# Mutating a helical minibinder against glycine cleavage system H protein

The target was the glycine cleavage system H protein from a Poribacteria bacterium: MDKLKNWYYQQWRVTVRYSKTHSWVELEDKETAIIGISDKAQFRLGEIIYVELPEVGDEFEQDEPMGSLESIDGAVVTFYSPITGEVIEVNEALDSSPDLINRSPEGDGWIAKMRIEIPREIGLLMTPEQYERYDEDDFDDGYEEYEEEEYY

The starting design was a minibinder of 91 residues: SRRRREEEEQELEDEAEDAILSFALDGVAIRKKATRKAMAIVREMLRNGDGDEEEARAFLKELEQNLKELEKKEEKLLRMREELQRERAAR

Here is the predicted structure of the unmutated complex.
Amino acid sequence: MDKLKNWYYQQWRVTVRYSKTHSWVELEDKETAIIGISDKAQFRLGEIIYVELPEVGDEFEQDEPMGSLESIDGAVVTFYSPITGEVIEVNEALDSSPDLINRSPEGDGWIAKMRIEIPREIGLLMTPEQYERYDEDDFDDGYEEYEEEEYY
Amino acid sequence: SRRRREEEEQELEDEAEDAILSFALDGVAIRKKATRKAMAIVREMLRNGDGDEEEARAFLKELEQNLKELEKKEEKLLRMREELQRERAAR
């Protein structure tokens, strides 16, 4: 059962788009998108203990700082809007359960819903395949070097 | 001319809208296929008495609800595409 569930939820990921700042976007309809941070981004951050959410009515340009995440190790990182739009809903469950982002980053760990102002931006975001190659090029080489050096 | 530039800008917006709708419809199709496959497997597990029956029935209920929601989303997206096509034909 667990293997079937894991495979099934993995199929959901192939239907989203990714920004270079490690946010994902899923279309709810032609005017509305759901956004969050990617599974790879949450894995690198570790356990998240706090999320600074945007407010409903906030407007962002693509790649504009939108909020922040704090890991249990004390790292604080900014997350960025993947699209130009207006926030119409935020996931208030993250106020009491920020680790939803770790447990379900591309599902229950969603961060905001946004009204889409510039639809063309979504067509230019990375597919899951492109994001996998992008993330590998930018992070895996550096991450592997740091792991070896940290032991010495 | 200004009118030619405006026509070219409209074509780019139309193409972006089409790409977004196509992407969304492809995503629904993939999720529906995965949901139906999972349902078939869980139903076979229930027929054979494999695994925890209560867990399998709970998951099947979730899958059935997900399929309903995917079918509703697909219908909405198809109507949206049809409406855009009608609007463009009326220009």

The site on the target had two main parts. Its helical N-terminal region offered a largely nonpolar, aromatic surface made of M1, L4, W7, Y8, Y9 and W12. Further along, a strand and the loop after it presented L27 among the charged E26, E28, D29 and K30, with P119 and I122 nearby. The binder laid two helices across both parts.

All structures and binding outcomes here were computer predictions, and none was measured. Each round made one mutation in the best design so far, called the current lead.

Round 1. F23→M appeared to improve predicted binding to the target. On the binder's first helix, phenylalanine had rested against the target's T15, V16 and R17. Methionine kept R17 and exchanged the others for the target's L27 and I122, so its flexible chain may have reached that nonpolar patch more easily than a rigid ring. The mutant became the current lead.

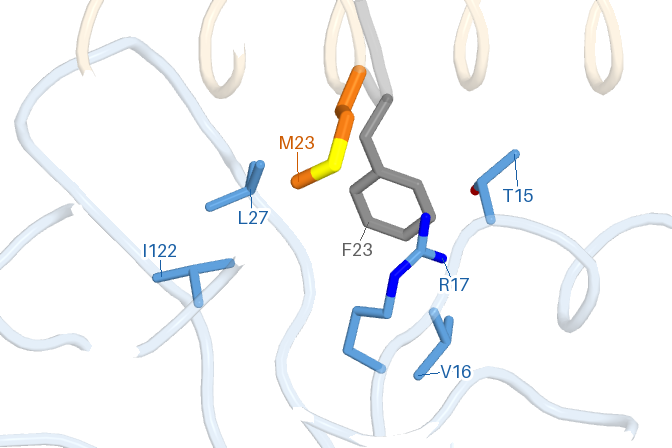
F23→M near the target's T15, V16, R17, L27 and I122, with the old side chain in gray, the new one in orange and target residues in blue. Dashes in these pictures mark polar contacts in a single prediction; the text counts only contacts that most of the models share.

Round 2. Following L63→F, the modelled complex showed impaired binding. Both side chains at this second-helix position touched the target's Y8. With phenylalanine there, however, the binder's F59 lost contact with the target's L4 and Y8, and the binder's E55 lost its salt bridge to the target's K5. The larger ring probably crowded its neighbors, and leucine stayed.

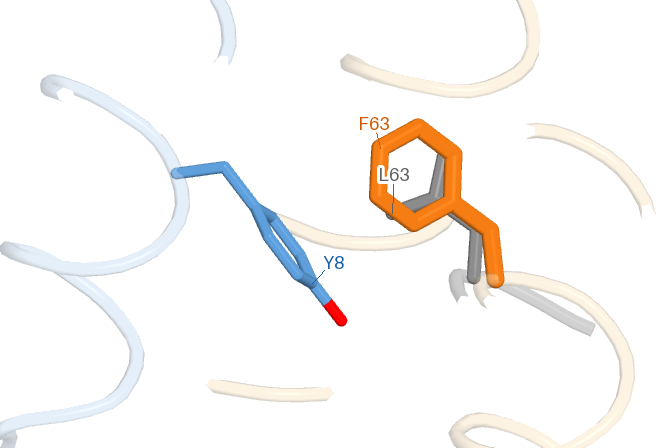
L63→F beside the target's Y8, with the old binder laid onto the new pose.

Round 3. M80→Q yielded a binder predicted to grip the target far more firmly than the current lead. Methionine, late in the second helix, had leaned on the target's D29. Glutamine lay against both D29 and K30 and formed a hydrogen bond to the K30 backbone. An amide likely suited this polar edge of the site, as it offered similar reach along with strong hydrogen-bonding groups. The mutation was carried forward with M23.

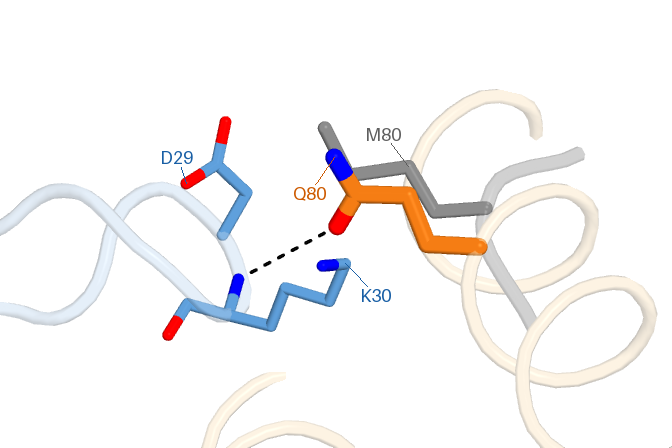
M80→Q with the target's D29 and K30.

Round 4. The A24→I variant was expected to bind the target less tightly than the current lead. Alanine on the first helix had only grazed the target's L27, whereas isoleucine pressed against L27 and D29. Among other shifts, the binder's I20 came away from the target's L27, and the binder's K73 lost its salt bridge to the target's E26. The added bulk seemed to disturb more than it contributed, so alanine was kept.

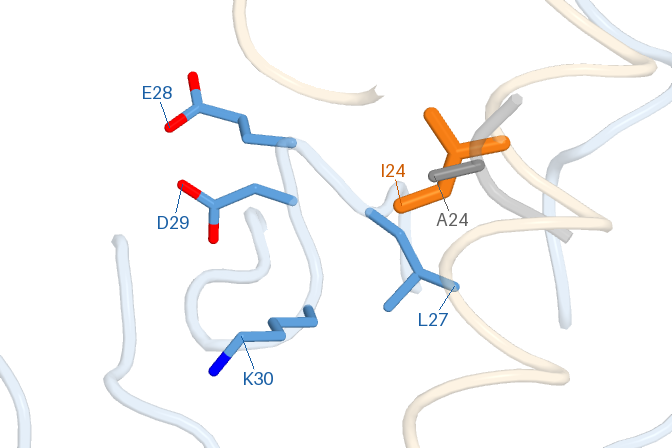
A24→I with the target's L27, E28, D29 and K30.

Round 5. According to the prediction, the M23→F variant bound the target far worse than the current lead. This reversed the first mutation, now with the binder's Q80 in place. Methionine had touched the target's L27 and I122, while the restored ring met R17 and L27 and missed I122. The comparison favored methionine in both backgrounds, perhaps for its flexibility, and it remained.

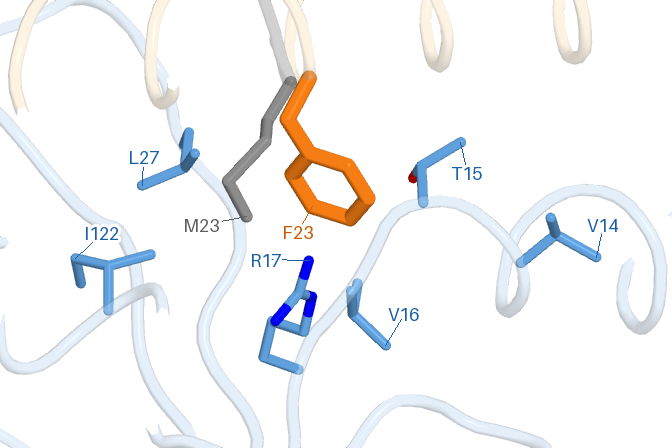
M23→F among the target's V14, T15, V16, R17, L27 and I122.

Round 6. The modelled interface after K73→Q was plausibly about as stable as before. This second-helix lysine had formed salt bridges with the target's E26 and E28 and a hydrogen bond to the backbone of L27. Glutamine replaced these with a hydrogen bond to the backbone of the target's E28. Salt bridges can add little net stability because charged groups must shed water to form them, which may have applied here. The current lead kept lysine.

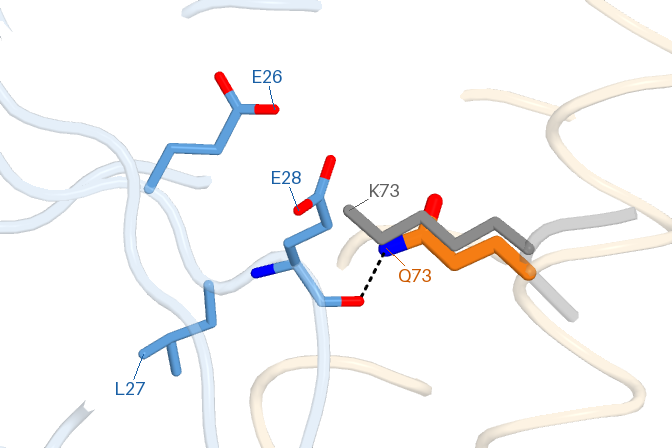
K73→Q alongside the target's E26, L27 and E28.

Round 7. E9→D appeared to have essentially no effect on predicted binding. Neither acid, early in the binder's first helix, made lasting contact with the target, so shortening the side chain presumably had little to disturb. The mutation was not adopted.

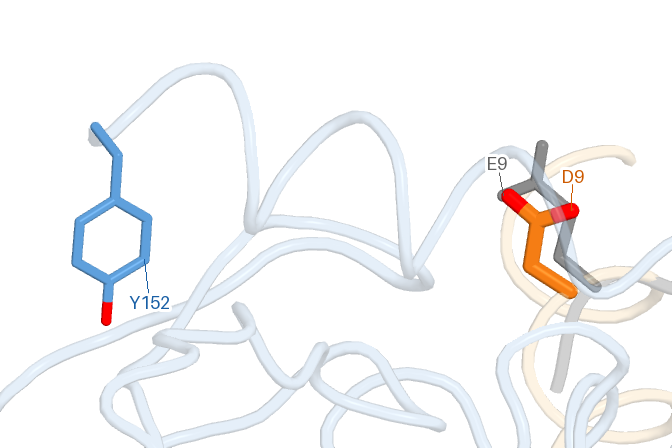
E9→D, drawn with the target's Y152.

Round 8. Following I41→V, the computed complex showed roughly unchanged binding. Valine preserved this first-helix position's contact with the target's L4, and the binder's A38 settled against the target's Y8. A slightly smaller branched side chain seemed sufficient, but without a gain isoleucine stayed.

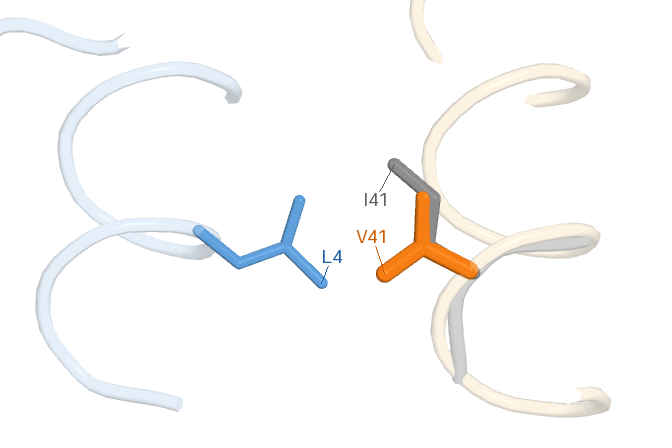
I41→V next to the target's L4.

Round 9. L77→F yielded a binder predicted to grip the target less firmly than the current lead. Leucine on the second helix had touched the target's D29, and phenylalanine spread across L27, E28 and D29. The binder's A24 gained contact with the target's L27, but the binder's M23 lost it, and the binder's I20 parted from the target's K30. As in round 4, a larger residue touched more of the target, apparently at its neighbors' expense. Leucine was retained.

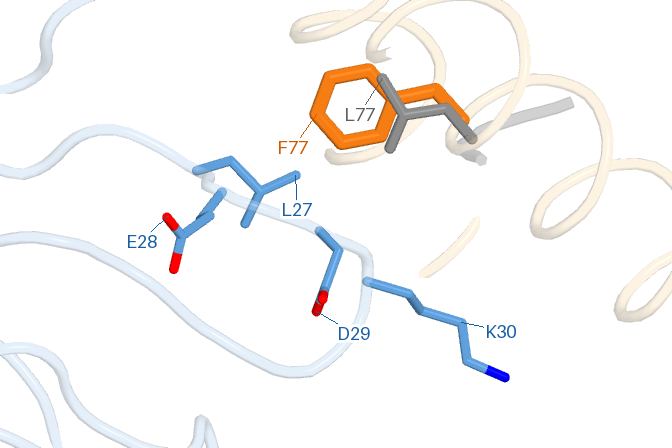
L77→F with the target's L27, E28, D29 and K30.

Round 10. The R31→Q variant was expected to bind about as well as the current lead. Arginine on the first helix had lain against the target's W12, hydrogen-bonded to its backbone and to T15, and formed a salt bridge with E26. Glutamine touched W12 and T15 and kept the T15 hydrogen bond. The target's E26 lost its salt bridges to both R31 and K73 of the binder, which suggested that pairing with this acid was dispensable. The current lead did not change.

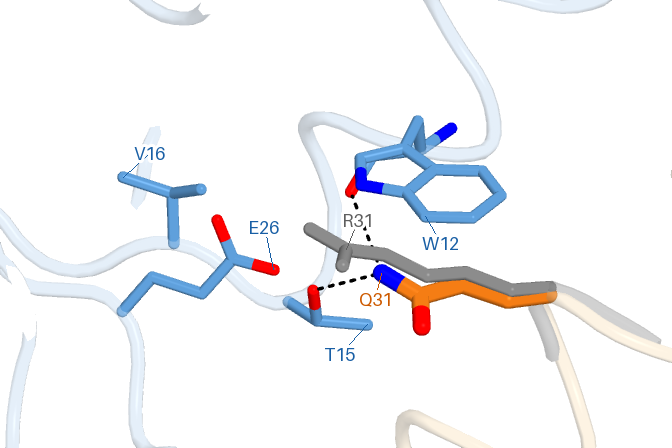
R31→Q near the target's W12, T15, V16 and E26.

Round 11. According to the prediction, the V42→S variant bound much like the current lead. Valine on the first helix had only brushed the target's L4, and serine made similarly faint contact with M1 and L4. The binder's A38 and E55 gained contact with the target's Y8 and K5, respectively, to no evident benefit. The position seemed peripheral, and valine stayed.

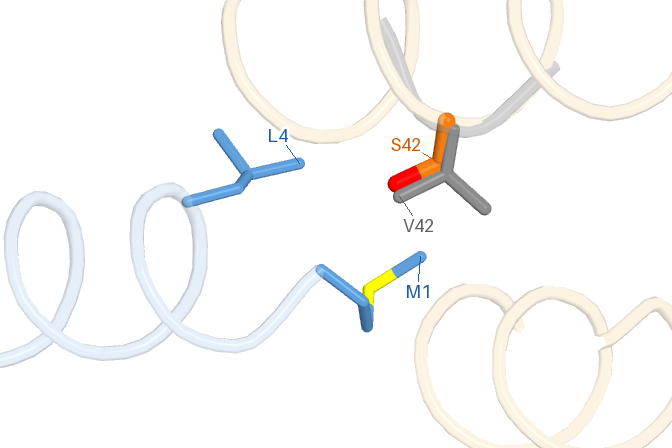
V42→S with the target's M1 and L4.

Round 12. The modelled interface after R31→H was plausibly about as stable as before. Like glutamine, histidine sat against the target's W12 and T15 and hydrogen-bonded to T15, giving up arginine's links to E26 and the W12 backbone. These different polar side chains seemed interchangeable here, so histidine was not taken up.

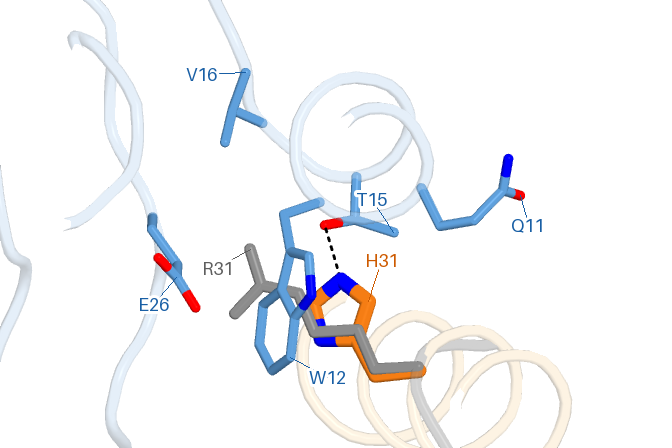
R31→H among the target's Q11, W12, T15, V16 and E26.

Round 13. R31→V appeared to improve predicted binding to the target. Valine dropped all of arginine's polar interactions and simply rested on the target's W12. Along the same helix, the binder's E17, A24 and I30 gained contact with the target's P119, L27 and V14, respectively. The binder's I20 left the target's K30, and the binder's M23 left L27 and I122, so that patch may not have been the whole reason for methionine's earlier advantage. A compact nonpolar residue perhaps let the helix settle in a way that arginine, glutamine and histidine had not. V31 joined M23 and Q80 in the current lead.

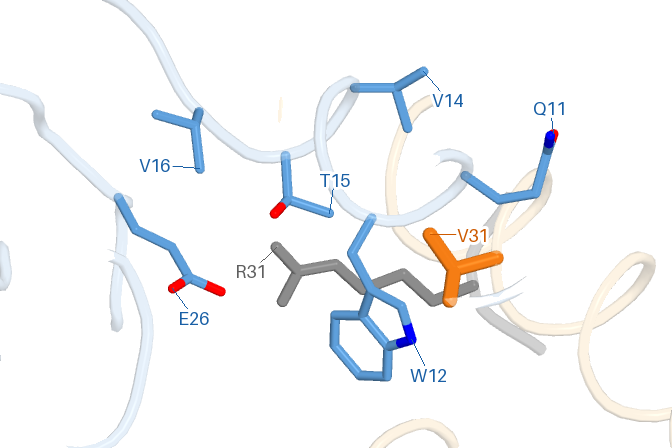
R31→V among the target's Q11, W12, V14, T15, V16 and E26.

Round 14. Following A24→E, the modelled complex showed greatly impaired binding. Alanine had by now nestled against the target's L27, whereas glutamate found no stable partner. The binder's E17 and I30 also lost their new contacts with the target's P119 and V14. Since isoleucine had fared poorly too, size was a likely problem, possibly compounded by a negative charge near the target's acidic strand. Alanine stayed.

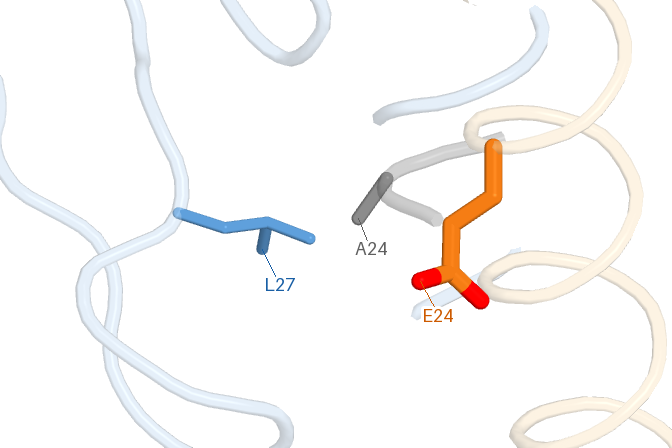
A24→E beside the target's L27.

Round 15. L21→Y yielded a binder predicted to grip the target far less firmly than the current lead. Both residues touched the target's K30 from the first helix, but with tyrosine the binder's K73 and L77 no longer rested on the target's E28 and D29. The ring may have nudged the second helix away, though the contacts did not fully explain so large a drop. Leucine was kept.

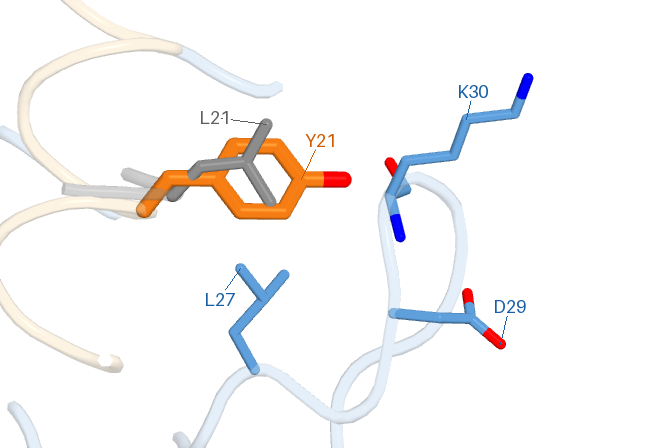
L21→Y with the target's L27, D29 and K30.

Round 16. The F59→R variant was expected to bind the target less tightly than the current lead. Phenylalanine on the second helix had sat among the target's M1, L4, K5 and Y8. Arginine kept M1 and K5 and hydrogen-bonded to the target's Y9, but gave up L4 and Y8. The binder's E55 also lost its hold on the target's M1 and K5, including the salt bridge. A positive charge probably suited this greasy patch beside a lysine poorly, and phenylalanine remained.

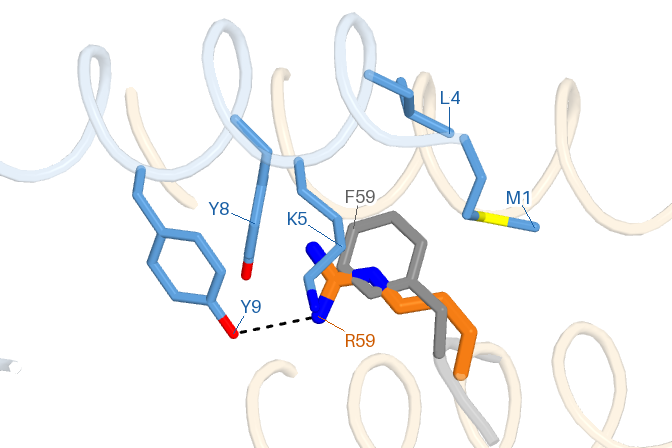
F59→R among the target's M1, L4, K5, Y8 and Y9.

The best design overall combined F23→M, R31→V and M80→Q. Its interface was modelled with confidence, and it was predicted to bind far better than the starting design.

Its sequence was: SRRRREEEEQELEDEAEDAILSMALDGVAIVKKATRKAMAIVREMLRNGDGDEEEARAFLKELEQNLKELEKKEEKLLRQREELQRERAAR

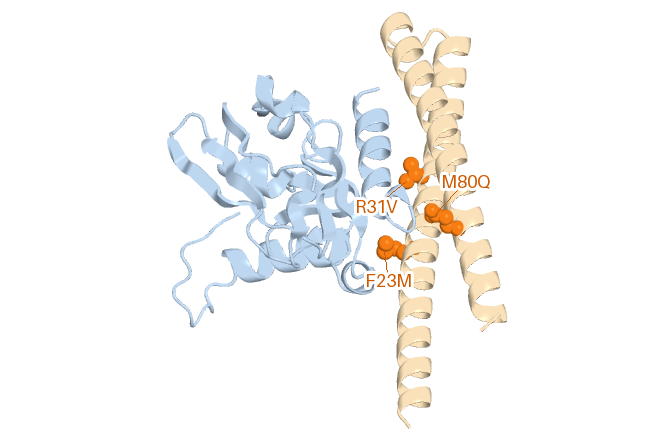
The whole final complex, with the target in pale blue, the binder in pale orange and the side chains that differ from the start as orange spheres.

Against the target's N-terminal region, the predictions favored mostly nonpolar cover. The binder's F59 lay among the target's M1, L4, K5 and Y8, with the binder's L63 against Y8, its compact V31 against W12, and isoleucine or valine at position 41 against L4. The binder's T35, E62 and N66 added hydrogen bonds to the target's tyrosines, although no round tested them.

Around the target's L27 and the charged edge beyond it, the predictions favored a binder with flexible methionine at 23, small alanine at 24, leucines at 21 and 77, and a glutamine at 80 able to hydrogen-bond to the backbone of the target's K30. Salt bridges from binder positions 31 and 73 appeared optional. The predictions argued against aromatic rings at binder positions 21, 23, 63 and 77, extra bulk or negative charge at 24, and arginine in place of the ring at 59.